# Reshaping a nanobody interface on an archaeal AsnC/Lrp domain

The target, an archaeal transcription regulator AsnC/Lrp ligand binding domain-containing protein: MVIGITMVKVVHGQERSVYCSIKGKDGILDVYHIFGEYDFFVVLQAEGLVKLSELMENIQETHNVVLARTILVGWDSGLQEHPAAKAQV

The starting nanobody (VHH): QVQLQESGGGLVQPGGSLRLSCAASGSSVSPLLMGWYRQDPGKGRELVALITSSGRISYAGSVKGRFTISRDNAKNTVYLEMSSLKPEDTAVYYCNALAEVEDGIFEQFWGQGTQVTVSS

Modelled complex:
Amino acid sequence: MVIGITMVKVVHGQERSVYCSIKGKDGILDVYHIFGEYDFFVVLQAEGLVKLSELMENIQETHNVVLARTILVGWDSGLQEHPAAKAQV
Amino acid sequence: QVQLQESGGGLVQPGGSLRLSCAASGSSVSPLLMGWYRQDPGKGRELVALITSSGRISYAGSVKGRFTISRDNAKNTVYLEMSSLKPEDTAVYYCNALAEVEDGIFEQFWGQGTQVTVSS
Repeated sequence: MVIGITMVKVVHGQERSVYCSIKGKDGILDVYHIFGEYDFFVVLQAEGLVKLSELMENIQETHNVVLARTILVGWDSGLQEHPAAKAQV
Repeated sequence: QVQLQESGGGLVQPGGSLRLSCAASGSSVSPLLMGWYRQDPGKGRELVALITSSGRISYAGSVKGRFTISRDNAKNTVYLEMSSLKPEDTAVYYCNALAEVEDGIFEQFWGQGTQVTVSS
């Protein structure tokens, strides 16, 4: 079991619609509305990294999602930066 | 800075029970996530249980049905009720919290660890 933290930016005015779409997906543990550059903080749960990556892609492809960026993935040593997030320095 | 303090570890026999506690202090910000990790000597830490501020829970498969995580948001405290303990549950247990320290900025915090020993 692995945990992922994904921040999601949505089309302005579509927050409720995207919330419902994301909340209904398998592997979504919780969804928080946040302030700043992103609109949602999404806690993901999956059986392994491959399944987690599939869920992250599904979120990115969700209608009215502008950007989905996974910032933390939890395995051996707690929640760590996702490799793609490190590449965006 | 958020500081985490664990308590409740100790030595128990197989089949025994323990209750771990972890209090978060040093900030008015309530952590979005709190949980427990454990570590065997010479190995990495593994997630044991995680609870969100809204009460959603995730357990490692090896502890599901034996461990119960709970949380008191007013006290920023997380609990781990461990039952039916096995020798393989022997580890240092670390409290973990993820908190928003600025808008859209998240930081992860760790406790010092508490030893749990289950001896046959």

The site lay mostly on the target's β-strands, where I3, I5, M7, F41 and V43 formed a hydrophobic face bordered by D30, Y32 and Q45. The nanobody's CDR1 rested on this face, CDR2 met the polar border, and CDR3 reached the target loop containing I34 and F35. Both chains are numbered sequentially, without an antibody numbering scheme.

All structures and binding effects described here were computed, not measured. Each variant was built from, and compared with, the best design so far, called the working design.

## CDR2 and CDR3 at the edges of the site

In the starting nanobody, S58->Y + G104->Y made predicted binding far weaker. Binder S58 had hydrogen-bonded to target Q45, while G104 had paired its backbone with that of target F35. The variant yielded no reliable complex, so its contacts could not be read. Either tyrosine may have been too bulky, and losing glycine may also have strained the loop.

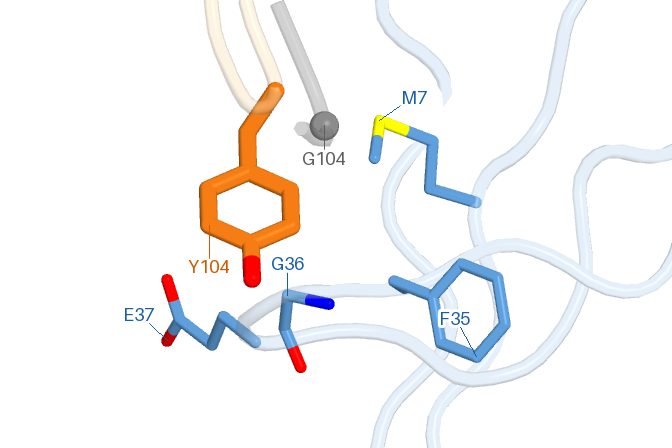
G104->Y overlaid on the earlier pose near target M7, F35, G36 and E37, with the old residue gray, the new side chain orange and target residues blue. Here and below, any dashes link polar atoms that lie close in one sampled model; a bond that most other predictions lack is treated as absent in the text.

R56->E + S58->N was strongly disfavored by the calculation, which found no dependable placement for the nanobody. Binder R56 had lain against target L29 and D30, close to the similarly charged K23. Glutamate could relieve that repulsion but would bring a negative charge beside D30. Its effect could not be separated from that of changing the serine bonded to target Q45.

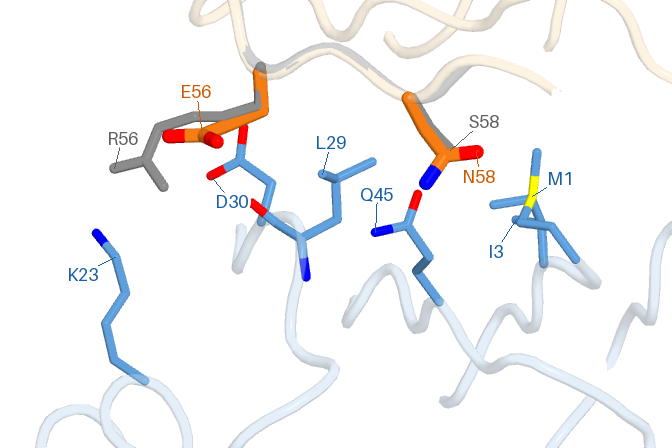
R56->E + S58->N overlaid on the earlier pose, with target K23, L29, D30 and Q45.

Q108->Y was predicted to be tolerated, with no clear gain. The binder's glutamine had only grazed target L79, whereas tyrosine leaned on V73. The nanobody shifted, forming a backbone hydrogen bond from L47 to target W75 but losing contacts with target I3, I5 and Y32. Gains and losses may have canceled, and the replacement was not kept.

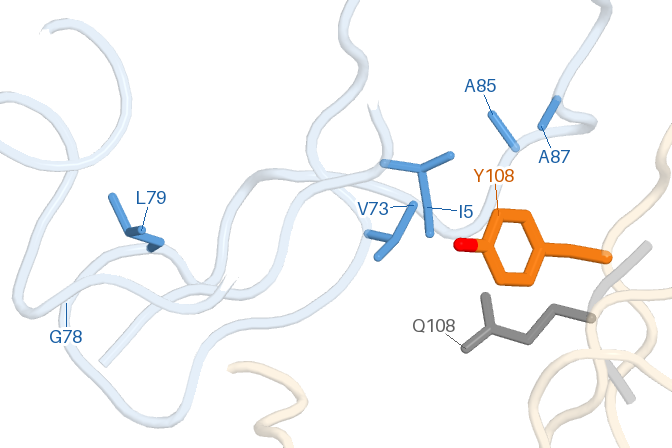
Q108->Y with target I5, V73 and L79.

R56->F came out far behind in the prediction, without a credible bound arrangement. Phenylalanine removed the positive charge near target K23 and offered a hydrophobic surface to L29, but the result suggested that arginine's flexibility, or its charge beside target D30, mattered more. The starting nanobody remained the working design.

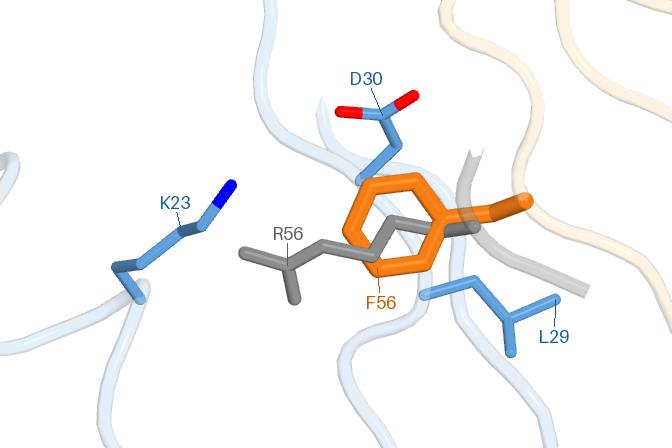
R56->F with target K23, L29 and D30.

## Around target D30 and Y32

With S54->R + D103->S, predicted binding was much stronger. Binder S54 had hydrogen-bonded to target D30 and, through a backbone bond, to Y32. Arginine formed a salt bridge with D30, bonded to the V31 backbone and lay against the Y32 ring, although binder T52 lost its bond to Y32.

In CDR3, D103 had brushed target F35 and G36, and serine brushed only F35. Pairing a positive side chain with the target's aspartate was the most visible explanation, but removing the binder's own negative charge could also have helped. Both replacements entered the working design.

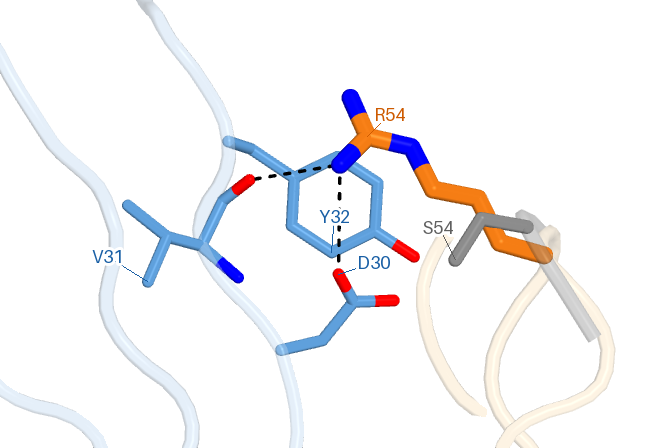
S54->R with target D30, V31 and Y32.

The calculation disfavored S28->G + S53->K. Binder position 28 had no consistent target contact as either residue. At 53, lysine kept the backbone hydrogen bond to target Y32 but replaced serine's side-chain bond with simple packing. Elsewhere, the binder gained contacts with target Y32, W75 and D76, while its Q108 and W110 let go of target G74.

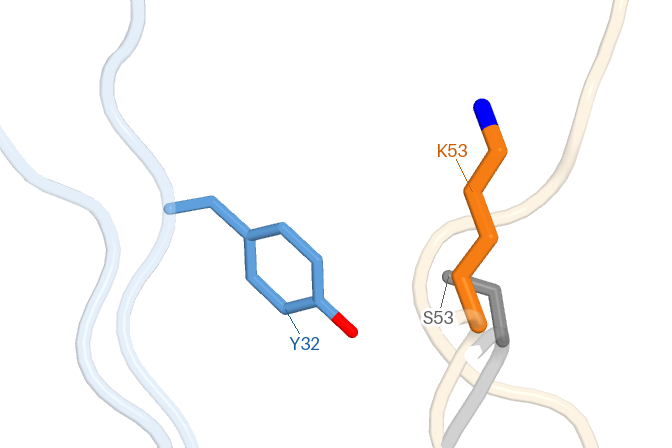
S53->K beside target Y32.

S53->K + E107->G also came out behind in the prediction. Lysine again gave up the side-chain bond to target Y32, and binder F106 lost contact with target M7. Neither glutamate nor glycine at binder position 107 engaged the target steadily. The shared lysine was the likelier cause, though neither pair isolated it.

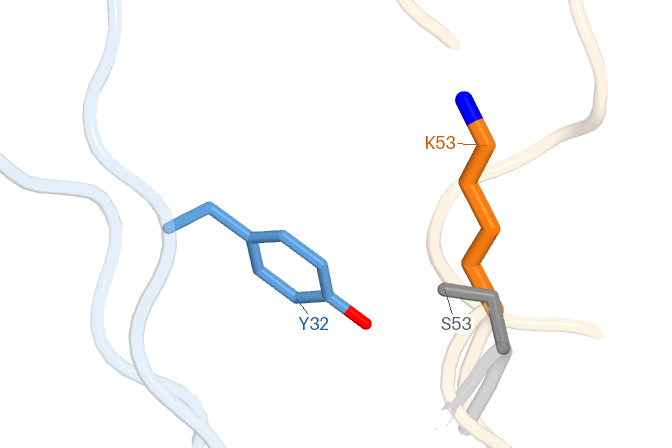
S53->K, from the variant with E107->G, beside target Y32.

L32->Q + S58->V was predicted to be severely damaging. Binder Q32 still met target Y32 and F41 and added a backbone bond to Y32, but it put a polar amide where leucine had matched the aromatic surface. Valine at 58 exchanged the hydrogen bond to target Q45 for packing against M1, I3, L29 and Q45. The nanobody moved, and its framework residues Y37 and L47 lost contacts with target V73, G74 and I3. Either replacement could have displaced it, so the added contacts were a poor guide.

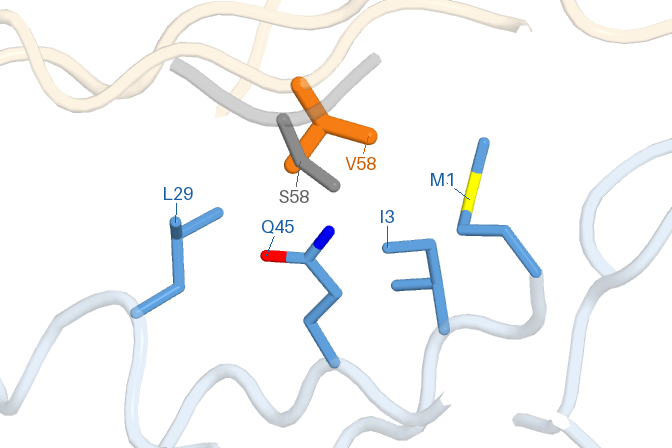
S58->V among target M1, I3, L29 and Q45.

For R54->A + F106->Y, predicted binding fell sharply and no trustworthy complex emerged. Alanine could not supply arginine's salt bridge to target D30. Tyrosine added a hydroxyl to a binder ring that had nestled among target M7, I34 and F41, where a polar group might lack a partner. Both were plausible liabilities.

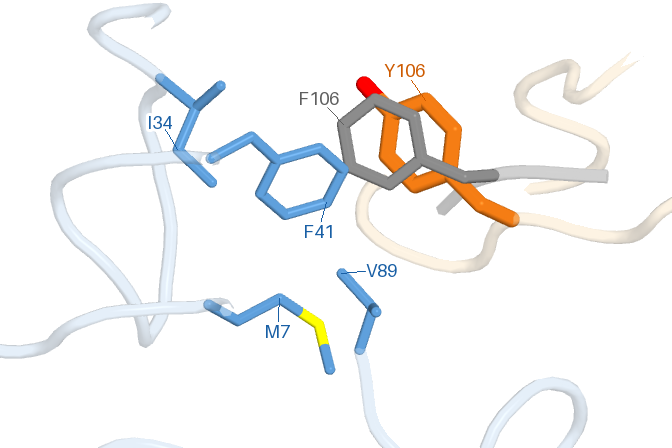
F106->Y with target M7, I34 and F41.

S53->K alone gave weaker predicted binding, showing that this replacement was enough to cause a setback. Once more, lysine rested on target Y32 without serine's side-chain hydrogen bond, and binder R54 now lay near the positive target K23. Across the lysine variants, the lost bond was the common feature, suggesting that a short hydroxyl suited this spot better than a long, charged chain.

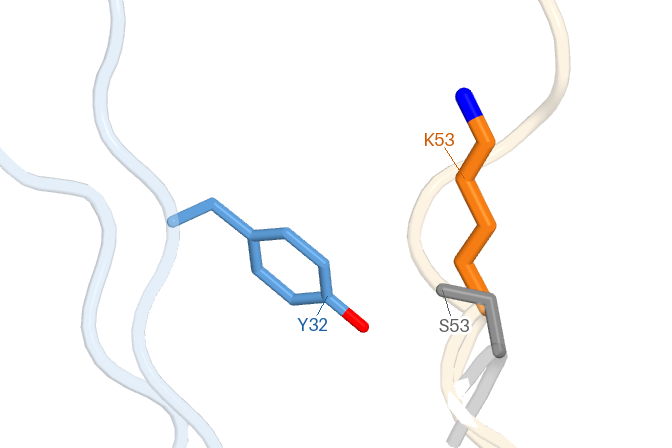
The lone S53->K replacement beside target Y32.

## The hydrophobic face and the F35 loop

L33->F was disfavored by the calculation. In the working design, binder L33 touched target V43, and phenylalanine reached I5 as well. Binder E46 gained contacts with target D76 and S77, and L32 bonded to target Y32, but L50 left target I3, and Q108 and W110 left G74. The larger ring may have improved its local fit at the expense of the wider interface.

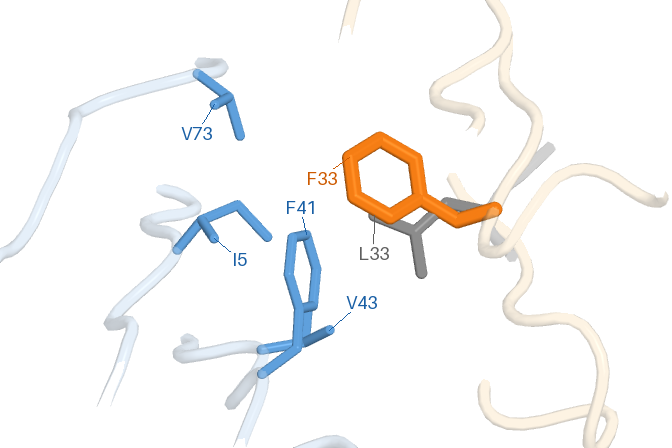
L33->F with target I5, F41, V43 and V73.

Predicted binding was weaker with S103->G. Both residues only skimmed target F35, so local contacts did not explain the result. The nanobody shifted, gaining contacts with target W75, D76 and S77 and losing others with I3, M7 and G74. Extra flexibility may have unsettled CDR3, since binder F106 was the residue that left M7.

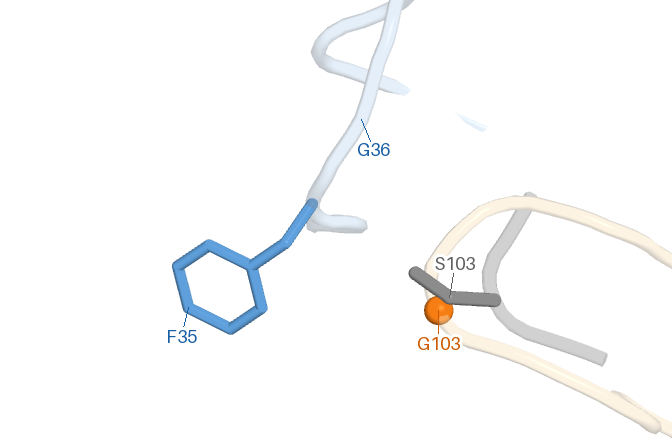
S103->G near target F35 and G36.

L50->V left predicted binding essentially unchanged. The shorter binder side chain still reached target I3, although binder L33 lost its contact with target V43. Either aliphatic residue appeared adequate here, and the working design kept leucine.

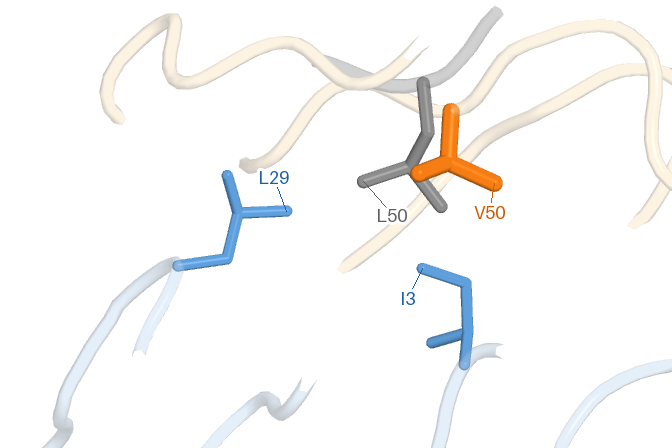
L50->V with target I3 and L29.

L50->Y + F106->N came out far behind in the prediction, and the nanobody could not be placed with confidence. Tyrosine may have crowded the space beside target I3. Asparagine, meanwhile, removed the binder ring that had covered target M7, I34 and F41, leaving a small polar group for a greasy patch. The blame could not be divided.

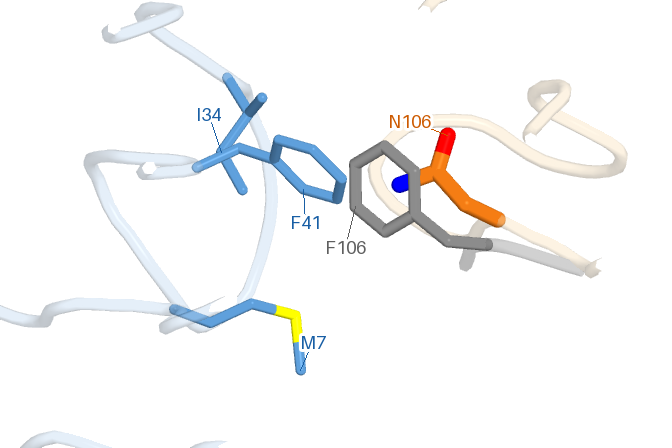
F106->N overlaid on the earlier pose, with target M7, I34 and F41.

L98->I + E107->G was predicted to be advantageous. Isoleucine preserved the binder leucine's contacts with target I5 and F41 and added V73, suggesting that a different branching pattern fitted the face better at the same size. Position 107 still had no lasting target contact, but glycine could have acted through loop shape or charge. Neither replacement was tested alone, and both joined the working design.

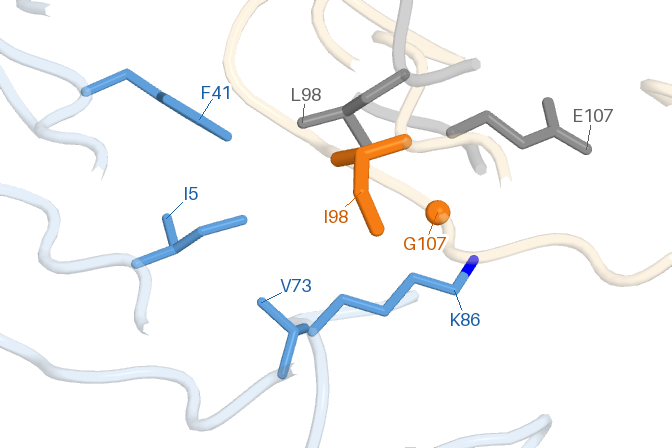
L98->I + E107->G with target I5, F41, V73 and K86.

## The polar rim

R54->S + Q108->E weakened predicted binding. Serine restored the original hydrogen bonds to target D30 and Y32, and binder T52 regained its bond to Y32, but the salt bridge and the V31 bond disappeared. Binder position 108 traded packing against target L79 for a bond to the G74 backbone. The outcome was consistent with arginine being useful at 54, though the new glutamate might also have carried a cost.

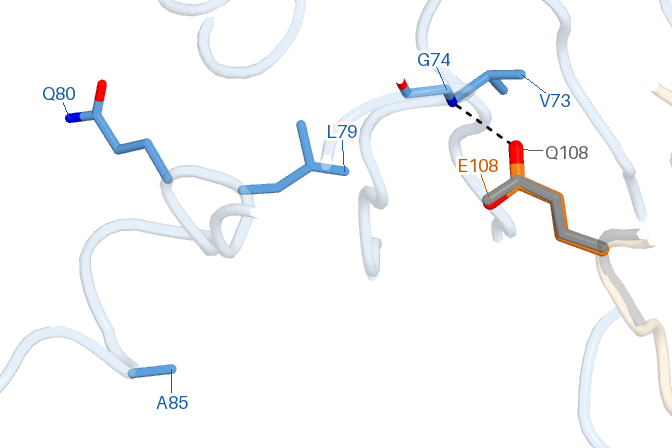
Q108->E with target V73, G74 and L79.

The calculation favored S58->A. The binder gave up its hydrogen bond to target Q45, and alanine only lightly touched I3, L29 and Q45. As the nanobody shifted, its E46 engaged target D76 and hydrogen-bonded to S77, while L47 and L50 left target I3.

Similar E46 contacts had appeared in disfavored variants, so they were not a sufficient explanation. A very small side chain may have let the surfaces settle together. That would fit the poor predictions with tyrosine, asparagine and valine here, although each of those came with another replacement. Alanine was carried into the working design.

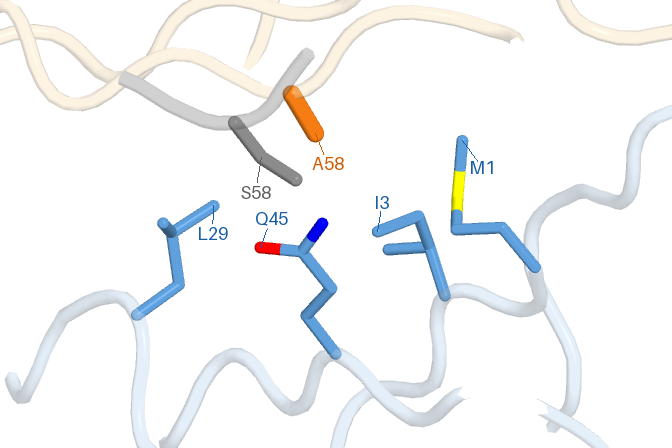
S58->A with target M1, I3, L29 and Q45.

T52->Y was predicted to be highly damaging, and no convincing complex was obtained. Binder T52 had sat against target L29 and D30 while hydrogen-bonding to D30. Tyrosine also carries a hydroxyl, but at the far end of a large ring, which probably could neither fit the space nor reproduce the bond. Threonine stayed.

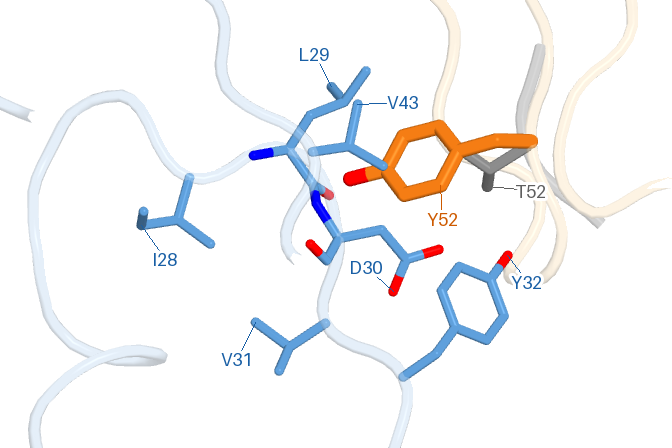
T52->Y overlaid on the earlier pose, with target L29, D30, V31 and Y32.

## What the target wants from a binder

The best design carried S54->R + S58->A + L98->I + D103->S + E107->G. Its interface was modelled with confidence, and its predicted binding was far stronger than that of the starting nanobody.

Its sequence: QVQLQESGGGLVQPGGSLRLSCAASGSSVSPLLMGWYRQDPGKGRELVALITSRGRIAYAGSVKGRFTISRDNAKNTVYLEMSSLKPEDTAVYYCNAIAEVESGIFGQFWGQGTQVTVSS

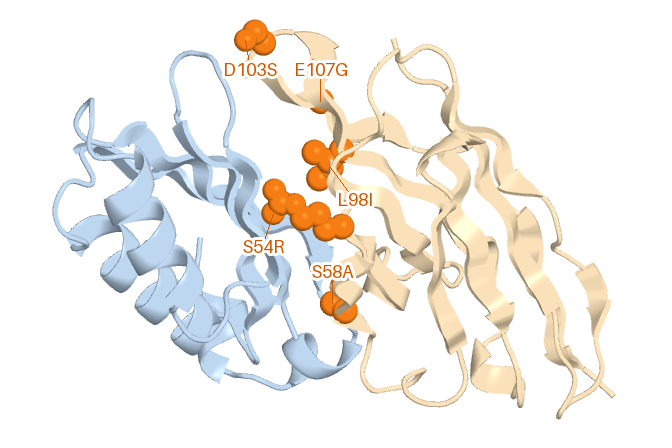
The whole final complex, with the target pale blue, the binder pale orange and side chains that differ from the start as orange spheres.

On the hydrophobic face, the predictions favored medium-sized aliphatic side chains: binder L32 against target Y32 and F41, L33 against I5, F41 and V43, and I98 against I5, F41 and V73. Binder F106 covered target M7, I34 and F41, while G104 paired with the F35 backbone. The framework contributed too, with binder Y37, E46 and L47 hydrogen-bonding along the target stretch from V73 to S77.

Around target D30 and Y32, the predictions favored short hydroxyl side chains at binder positions 52 and 53, with arginines at 54 and 56. Position 58 did best with alanine, even without a hydrogen bond, and serine was preferred to glycine at 103.

Replacements predicted to be harmful on their own were aromatic rings at binder positions 33, 52 and 56, lysine at 53 and glycine at 103. Polar replacements at 32 and 106, and tyrosine at 50 or 104, also looked risky, but were seen only in pairs. Overall, the predictions favored a closely fitted hydrophobic center and positive charge beside target D30, with little added bulk elsewhere.